User: The target is the DUF4376 domain-containing protein from Bacteroidales.

Target sequence: MKFEIVNIEEFSGGMAQIYSVMFENDDTTLMDHFFEDNAQYSEELEEMAKKLQTMGNDTGCRIQFFKENEGAPGDGVVAFWYKQMRLYCLRIGSACIILGDGGYKPPEISAYQEDELLNSKAQQMRKLAACINKAIVNKDLMVGDDGTITTTDFIELDI

Starting minibinder: VNRKEEYQARMKRFFLIHELVSLIVEFIRAVKRVRENEDDGDDEEVEEAIEEIEEEIEEVKEQLDEMSNRQLKLLILELKMKINKL

Predicted structure:
Amino acid sequence: MKFEIVNIEEFSGGMAQIYSVMFENDDTTLMDHFFEDNAQYSEELEEMAKKLQTMGNDTGCRIQFFKENEGAPGDGVVAFWYKQMRLYCLRIGSACIILGDGGYKPPEISAYQEDELLNSKAQQMRKLAACINKAIVNKDLMVGDDGTITTTDFIELDI
Amino acid sequence: VNRKEEYQARMKRFFLIHELVSLIVEFIRAVKRVRENEDDGDDEEVEEAIEEIEEEIEEVKEQLDEMSNRQLKLLILELKMKINKL
């Protein structure tokens, strides 16, 4: 299955470029699926959108916006969070993140692995991150100092 | 053919509509505050009006969906100017 990295122009700005993932059979991004599937948590989603705009325009993707203990060592996958909401993403640095999908983390669990849906979304992001990191190493995908991604339109996901 | 361009156009329109809805709510709050000429602590009448707008917001969004992006941008600018004059 192939995917594209799509700039989220409404969140991107002078301090960071913010992207998400669009699969070849889809007409929207993983970030949009997250917002659509979790629409009942409207206050949380609105605050998360405001924070993403702040990252792009004002602060960059500072590590304080993310929970690193939800990623694998060294793969760059982190969770952008607000209250119980988790949005998994690949943080390449303060100038560039790639948003995946996520969900609601029940307060009674301590780790996303305890929840089937969250675990599936976290693992999805890890598979995407592996493809993206491999493309960076092979120089098939380039990330500029300003967060700009240069690549072909499609990347093969080996699932 | 150009899925990315179509996506960007949809996202731009989505954010224009959301910005406009937010400005409408802000304008109503500002007008009610000025009209009452009181300390604004927790005014029940203002909160009821906000709840009514929130309940009608899908209808408002449908009306806004018939406007062009140019019309939406002009209305956003007009509302910002009216709020600043209060």
């Amino acid at each position: 299955m192939k995917f594209e990295i799509v700039n989220i122009e409404e969140f991107s700005g002078g301090m960071a470029q913010i992207y998400s993932v669009m699969f070849e059979n889809d007409d929207t991004t993983l970030m949009d699926h997250f917002f659509e599937d979790n629409a009942q948590y409207s206050e949380e989603l609105e605050e998360m959108a405001k924070k993403l705009q702040t990252m792009g325009n004002d602060t960059g993707c500072r590590i304080q916006f993310f929970k690193e203990n939800e990623g694998a060592p060294g793969d760059g996958v982190v969770a952008f969070w607000y209250k119980q909401m988790r949005l998994y993403c690949l943080r390449i640095g303060s100038a560039c993140i790639i948003l995946g999908d996520g969900g609601y983390k029940p307060p009674e669990i301590s780790a996303y692995q305890e929840d089937e849906l969250l675990n599936s979304k976290a693992q999805q992001m890890r598979k995407l991150a592996a493809c993206i990191n491999k493309a960076i190493v092979n120089k098939d995908l380039m990330v500029g100092d300003d967060g700009t991604i240069t690549t072909t339109d499609f990347i093969e996901l080996d699932i | 053919v150009n899925r990315k361009e179509e996506y960007q156009a949809r996202m731009k329109r989505f954010f224009l509509i959301h910005e406009l809805v937010s400005l409408i709510v802000e304008f109503i709050r500002a007008v009610k505050r000025v009209r009452e000429n009181e300390d604004d602590g927790d005014d029940e009448e203002v909160e009821e009006a906000i709840e009514e707008i929130e309940e009608e917001i899908e209808e408002v969004k449908e009306q806004l969906d018939e406007m062009s992006n140019r019309q939406l941008k002009l209305l956003i600018l007009e509302l910002k100017m009216k709020i600043n004059k209060l």

Model: All structures and effects here come from a prediction model, and real binding may differ.

User: What happens with Y to W at position 7, R to I at 10 and F to Y at 15, in the binder's first helix?

Model: This variant is predicted to be damaging, so the start remains the running best. Binder Y7 originally lies against target V6, I8 and M22 and hydrogen-bonds to T29 and D32. Tryptophan lacks its hydroxyl, which may matter, but the variant cannot be placed reliably.

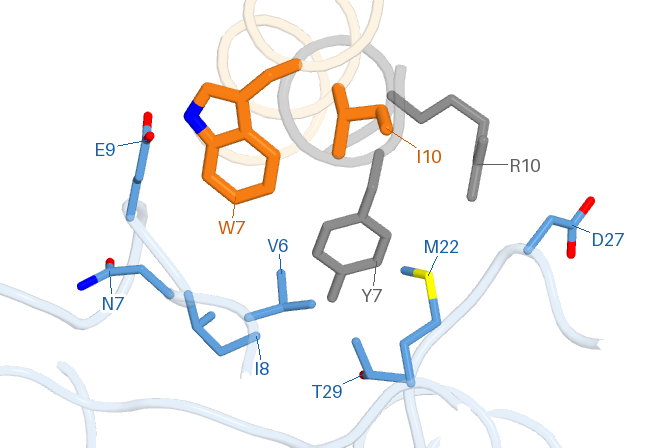
Y to W at 7 and R to I at 10 are overlaid on the earlier pose near target V6, M22 and D27, with old side chains gray, new ones orange and target residues blue. Only one of the repeated predictions is pictured each time, with dashes for its possible hydrogen bonds; only those that persist from model to model count as bonds in the text.

User: And K to V at position 4, Y to N at 7 and R to I at 10?

Model: These are predicted to be harmful too. No dependable pose emerges. Possible causes include losing the tyrosine ring, binder K4's salt bridges to target E4 and D153, and binder R10's hydrogen bond to the target D27 backbone.

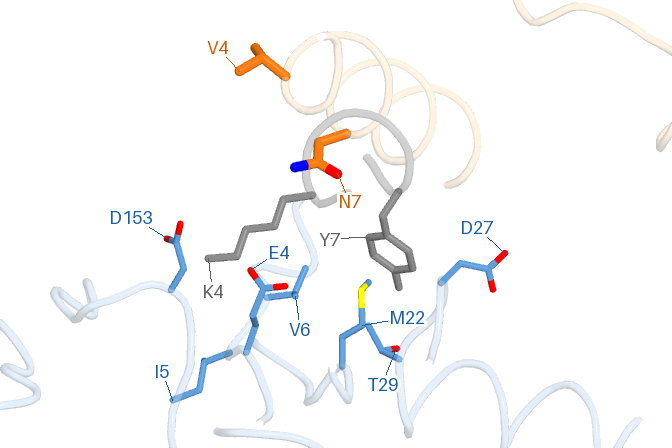
Y to N at 7 and K to V at 4 are overlaid near target E4, M22 and D153.

User: What about K to M at position 4, Q to N at 8, M to Q at 11 and F to L at 15?

Model: The set is predicted to be damaging, and its placement is uncertain. Binder Q8 hydrogen-bonds to the target N7 backbone, and binder F15 rests on target E10 and F11. Shorter replacements may reach these less well.

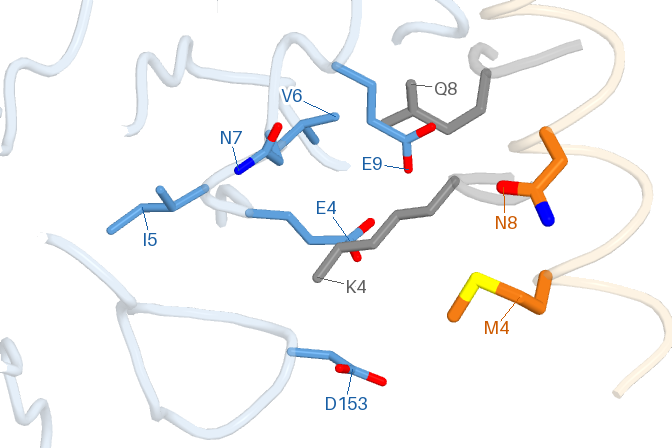
K to M at 4 and Q to N at 8 are overlaid near target E4, N7 and E9.

User: How about I to A at position 17 and H to L at 18, with E to A at 62 in helix 3?

Model: This is predicted to be highly advantageous and becomes the running best. Binder H18 has no stable contact, whereas L18 nestles against target F35, S42, L45 and E46, and binder F14 now meets target F35 too. Leucine plausibly suits this partly hydrophobic patch. Positions 17 and 62 make no lasting contact, though their changes may contribute.

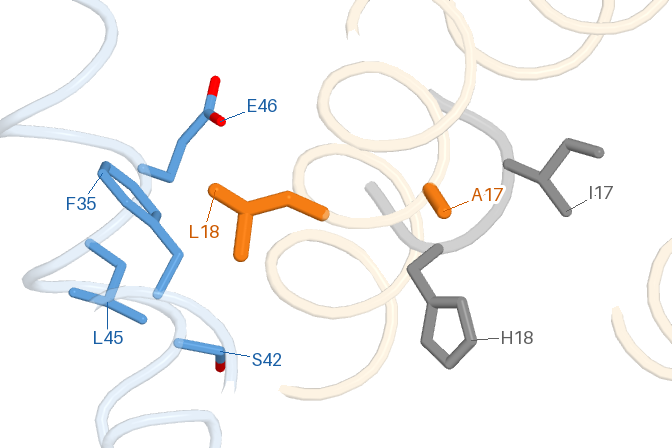
H to L at 18 and I to A at 17 appear on the new pose with target F35, S42, L45 and E46.

User: What of Y to M at position 7, M to E at 11 and F to L at 14?

Model: Together they are predicted to be very harmful. Two aromatic rings leave the interface, and an acid replaces binder M11 beside target D32, inviting repulsion. Without a trustworthy pose, these explanations are tentative.

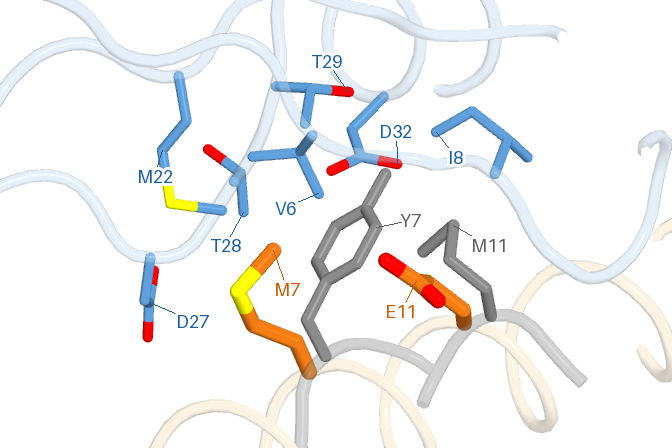
Y to M at 7 and M to E at 11 are overlaid near target I8, T29 and D32.

User: And M to V at position 11 alone?

Model: That is predicted to be very helpful, giving a new running best. Methionine presses on target D32, while valine only grazes target I8, E10, M31 and D32. Binder F14 gains contact with target E36, although binder K4 loses its salt bridge to target E4. A compact side chain may let the helix settle better.

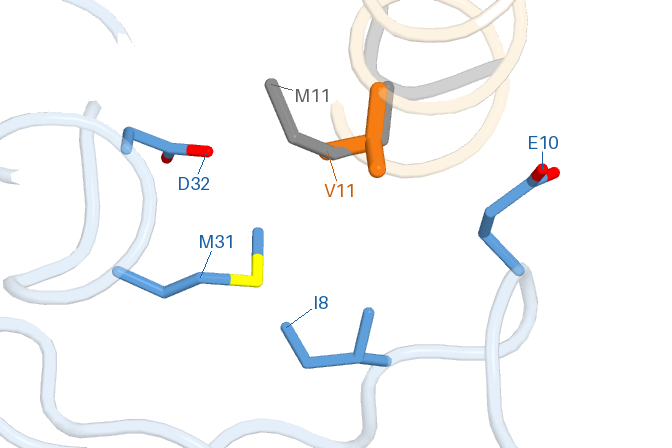
M to V at 11 is shown among target I8, E10, M31 and D32.

User: What about V to I at position 31 in helix 1, with E to A at 48 and A to L at 49 in helix 3?

Model: They are predicted to be harmless, with no clear gain, so the running best stands. None of these positions steadily touches the target, before or after.

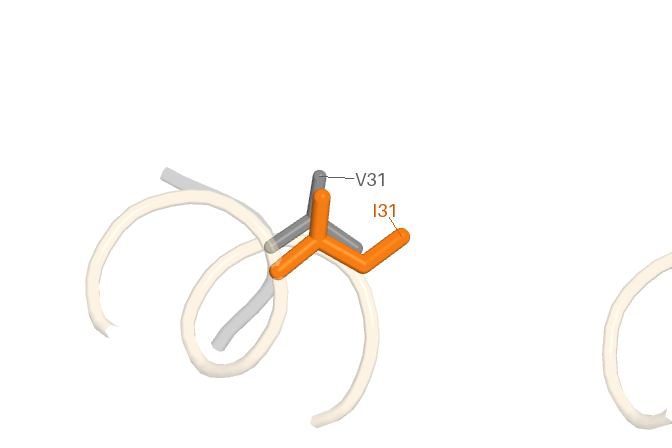
V to I at 31 is shown with no target residue nearby.

User: And S to A at position 22, V to S at 25, E to K at 26 and A to L at 49?

Model: The combination is predicted to be advantageous, and all four join the running best. On helix 1, binder A22 keeps contact with target E43 and E46 and adds S42. Binder S25 gains a hydrogen bond to target E43, and binder K26 leans against that same acid. Replacing glutamate there may ease repulsion, despite target K50 nearby, but no single change can be credited.

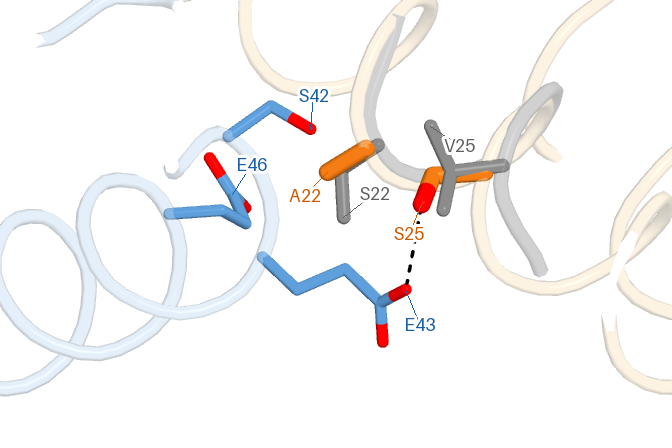
S to A at 22 and V to S at 25 face target S42, E43 and E46.

User: What does F to K at position 14 do?

Model: It is predicted to be tolerated, but is not kept. The ring's contacts with target F35 and E36 give way to a salt bridge with target D32, apparently an even trade.

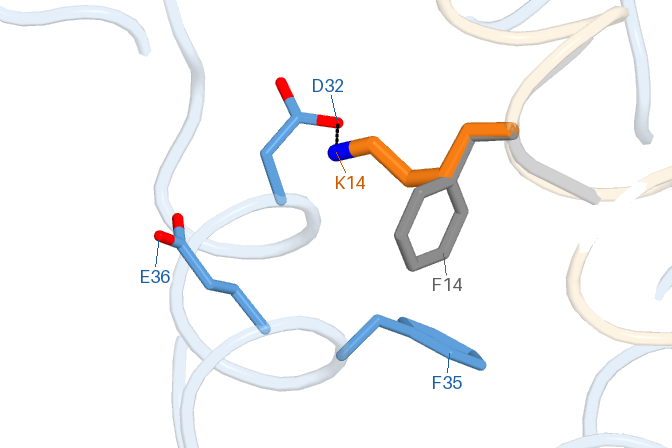
F to K at 14 is shown beside target D32, F35 and E36.

User: How about K to N at position 4, F to Y at 14 and F to R at 15?

Model: This variant is predicted to be severely damaging and has no reliable placement. In the running best, binder F15 sits among target E10, F11, M31, F35 and A49. That largely nonpolar site probably suits arginine poorly, though the other changes may share the blame.

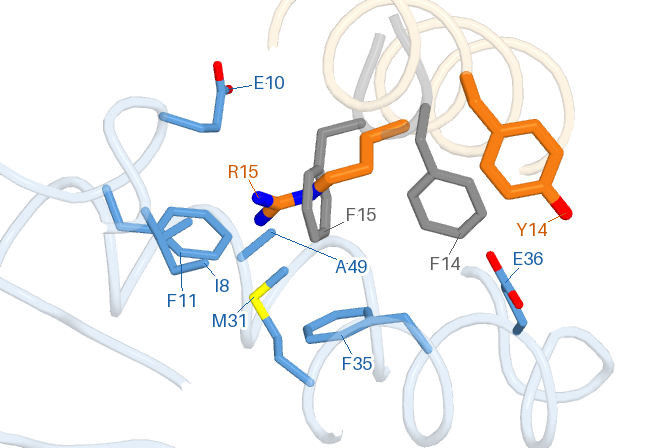
F to R at 15 and F to Y at 14 are overlaid near target F11, M31 and F35.

User: And V to I at position 21, in helix 1?

Model: The change is predicted to be harmful, so valine stays. Both side chains merely brush target S42, and the contacts do not explain the result.

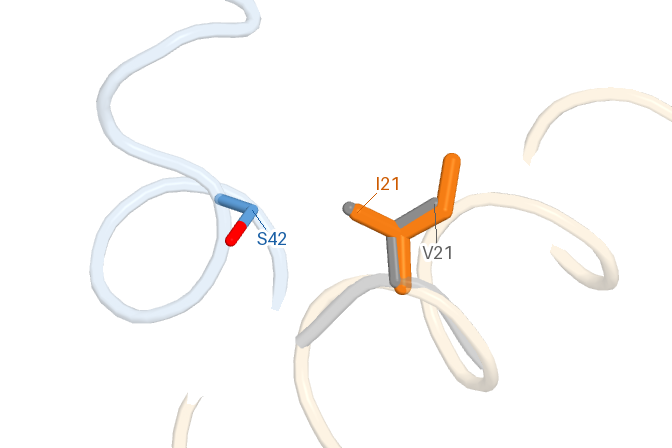
V to I at 21 is shown next to target S42.

User: What about R to K at position 29 in helix 1, with E to G at 51 and E to A at 58 in helix 3?

Model: These are predicted to be harmless and leave the running best unchanged. Lysine preserves arginine's salt bridge to target E43, suggesting either positive residue serves. The other two positions form no steady contacts.

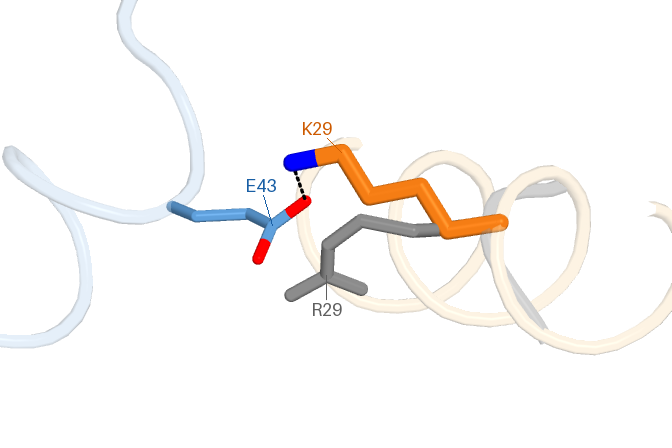
R to K at 29 is shown with target E43.

User: And I to E at position 28 and E to G at 51, with L to A at 77 in helix 4?

Model: The trio is predicted to be tolerated, without being adopted. Neither old nor new residues consistently engage the target, which may be why little shifts.

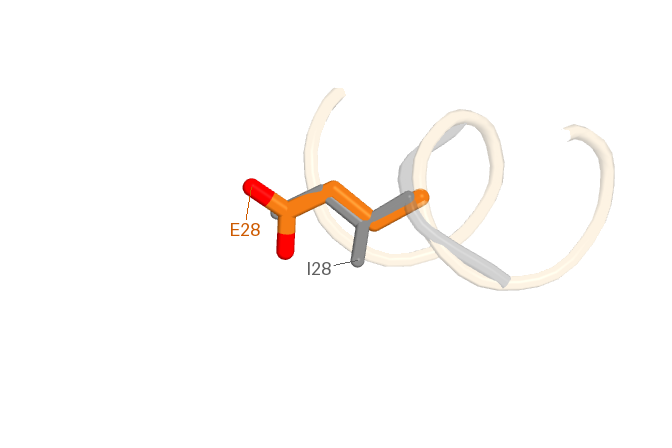
I to E at 28 appears without any neighbouring target residue.

User: What of V to A at position 11, F to L at 15, K to A at 32 and Q to E at 63?

Model: This is predicted to be damaging and is dropped. Binder A11 loses valine's contact with target E10. Binder L15 keeps target E10 and F11 but loses M31, F35 and A49, so the smaller residues probably underfill the site. Positions 32 and 63 have no regular target partner.

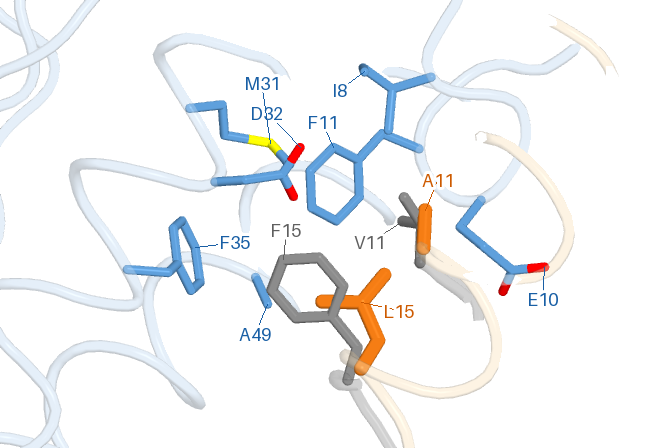
F to L at 15 and V to A at 11 are shown with target E10, F11, M31 and F35.

User: How about R to M at position 3, Y to R at 7, K to E at 12 and K to Y at 26?

Model: They are predicted to be very harmful, leaving no credible pose. Binder Y7's ring and hydroxyl disappear, as do positive charges near target D27, E10 and E43. Any of these losses could contribute.

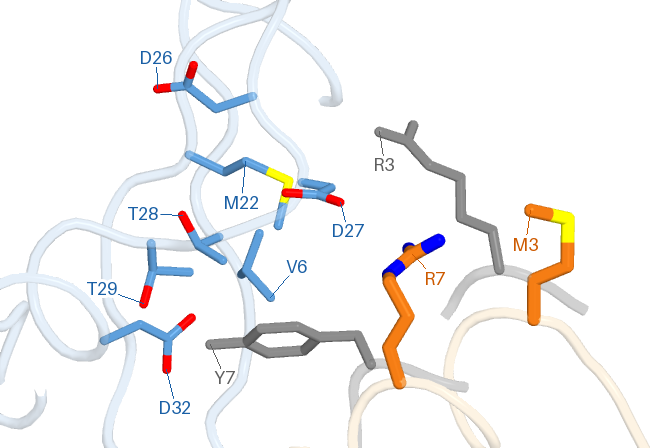
Y to R at 7 and R to M at 3 are overlaid near target M22, D27 and D32.

User: Which design is best overall?

Model: The running best is predicted to be far better than the start. It carries V11, A17, L18, A22, S25, K26, L49 and A62.

Final sequence: VNRKEEYQARVKRFFLALELVALISKFIRAVKRVRENEDDGDDEEVEELIEEIEEEIEEVKAQLDEMSNRQLKLLILELKMKINKL

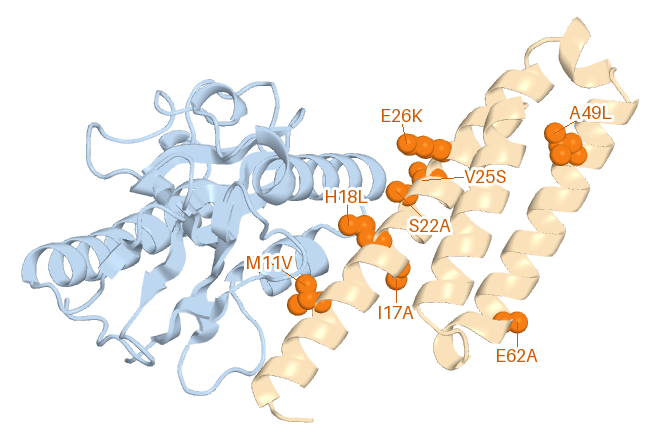
The final complex shows the target in pale blue and the binder in pale orange, with changed side chains as orange spheres.

User: What does this target want from a binder?

Model: The predictions favor one long helix with a hydrophobic centre: phenylalanine at binder position 15 and leucine at 18 around target F35, with compact valine at 11. At one end, binder Y7 combines ring packing with hydrogen bonds to target T29 and D32, while binder Q8 and R10 bond to the target backbone. At the other, small residues at binder 22 and 25 and positive ones at 26 and 29 surround target E43. Position 14 accepts phenylalanine or lysine.

The predictions disfavor isoleucine at 21. Replacing binder Y7 or F15 also looks best avoided, although that evidence comes only from combined changes.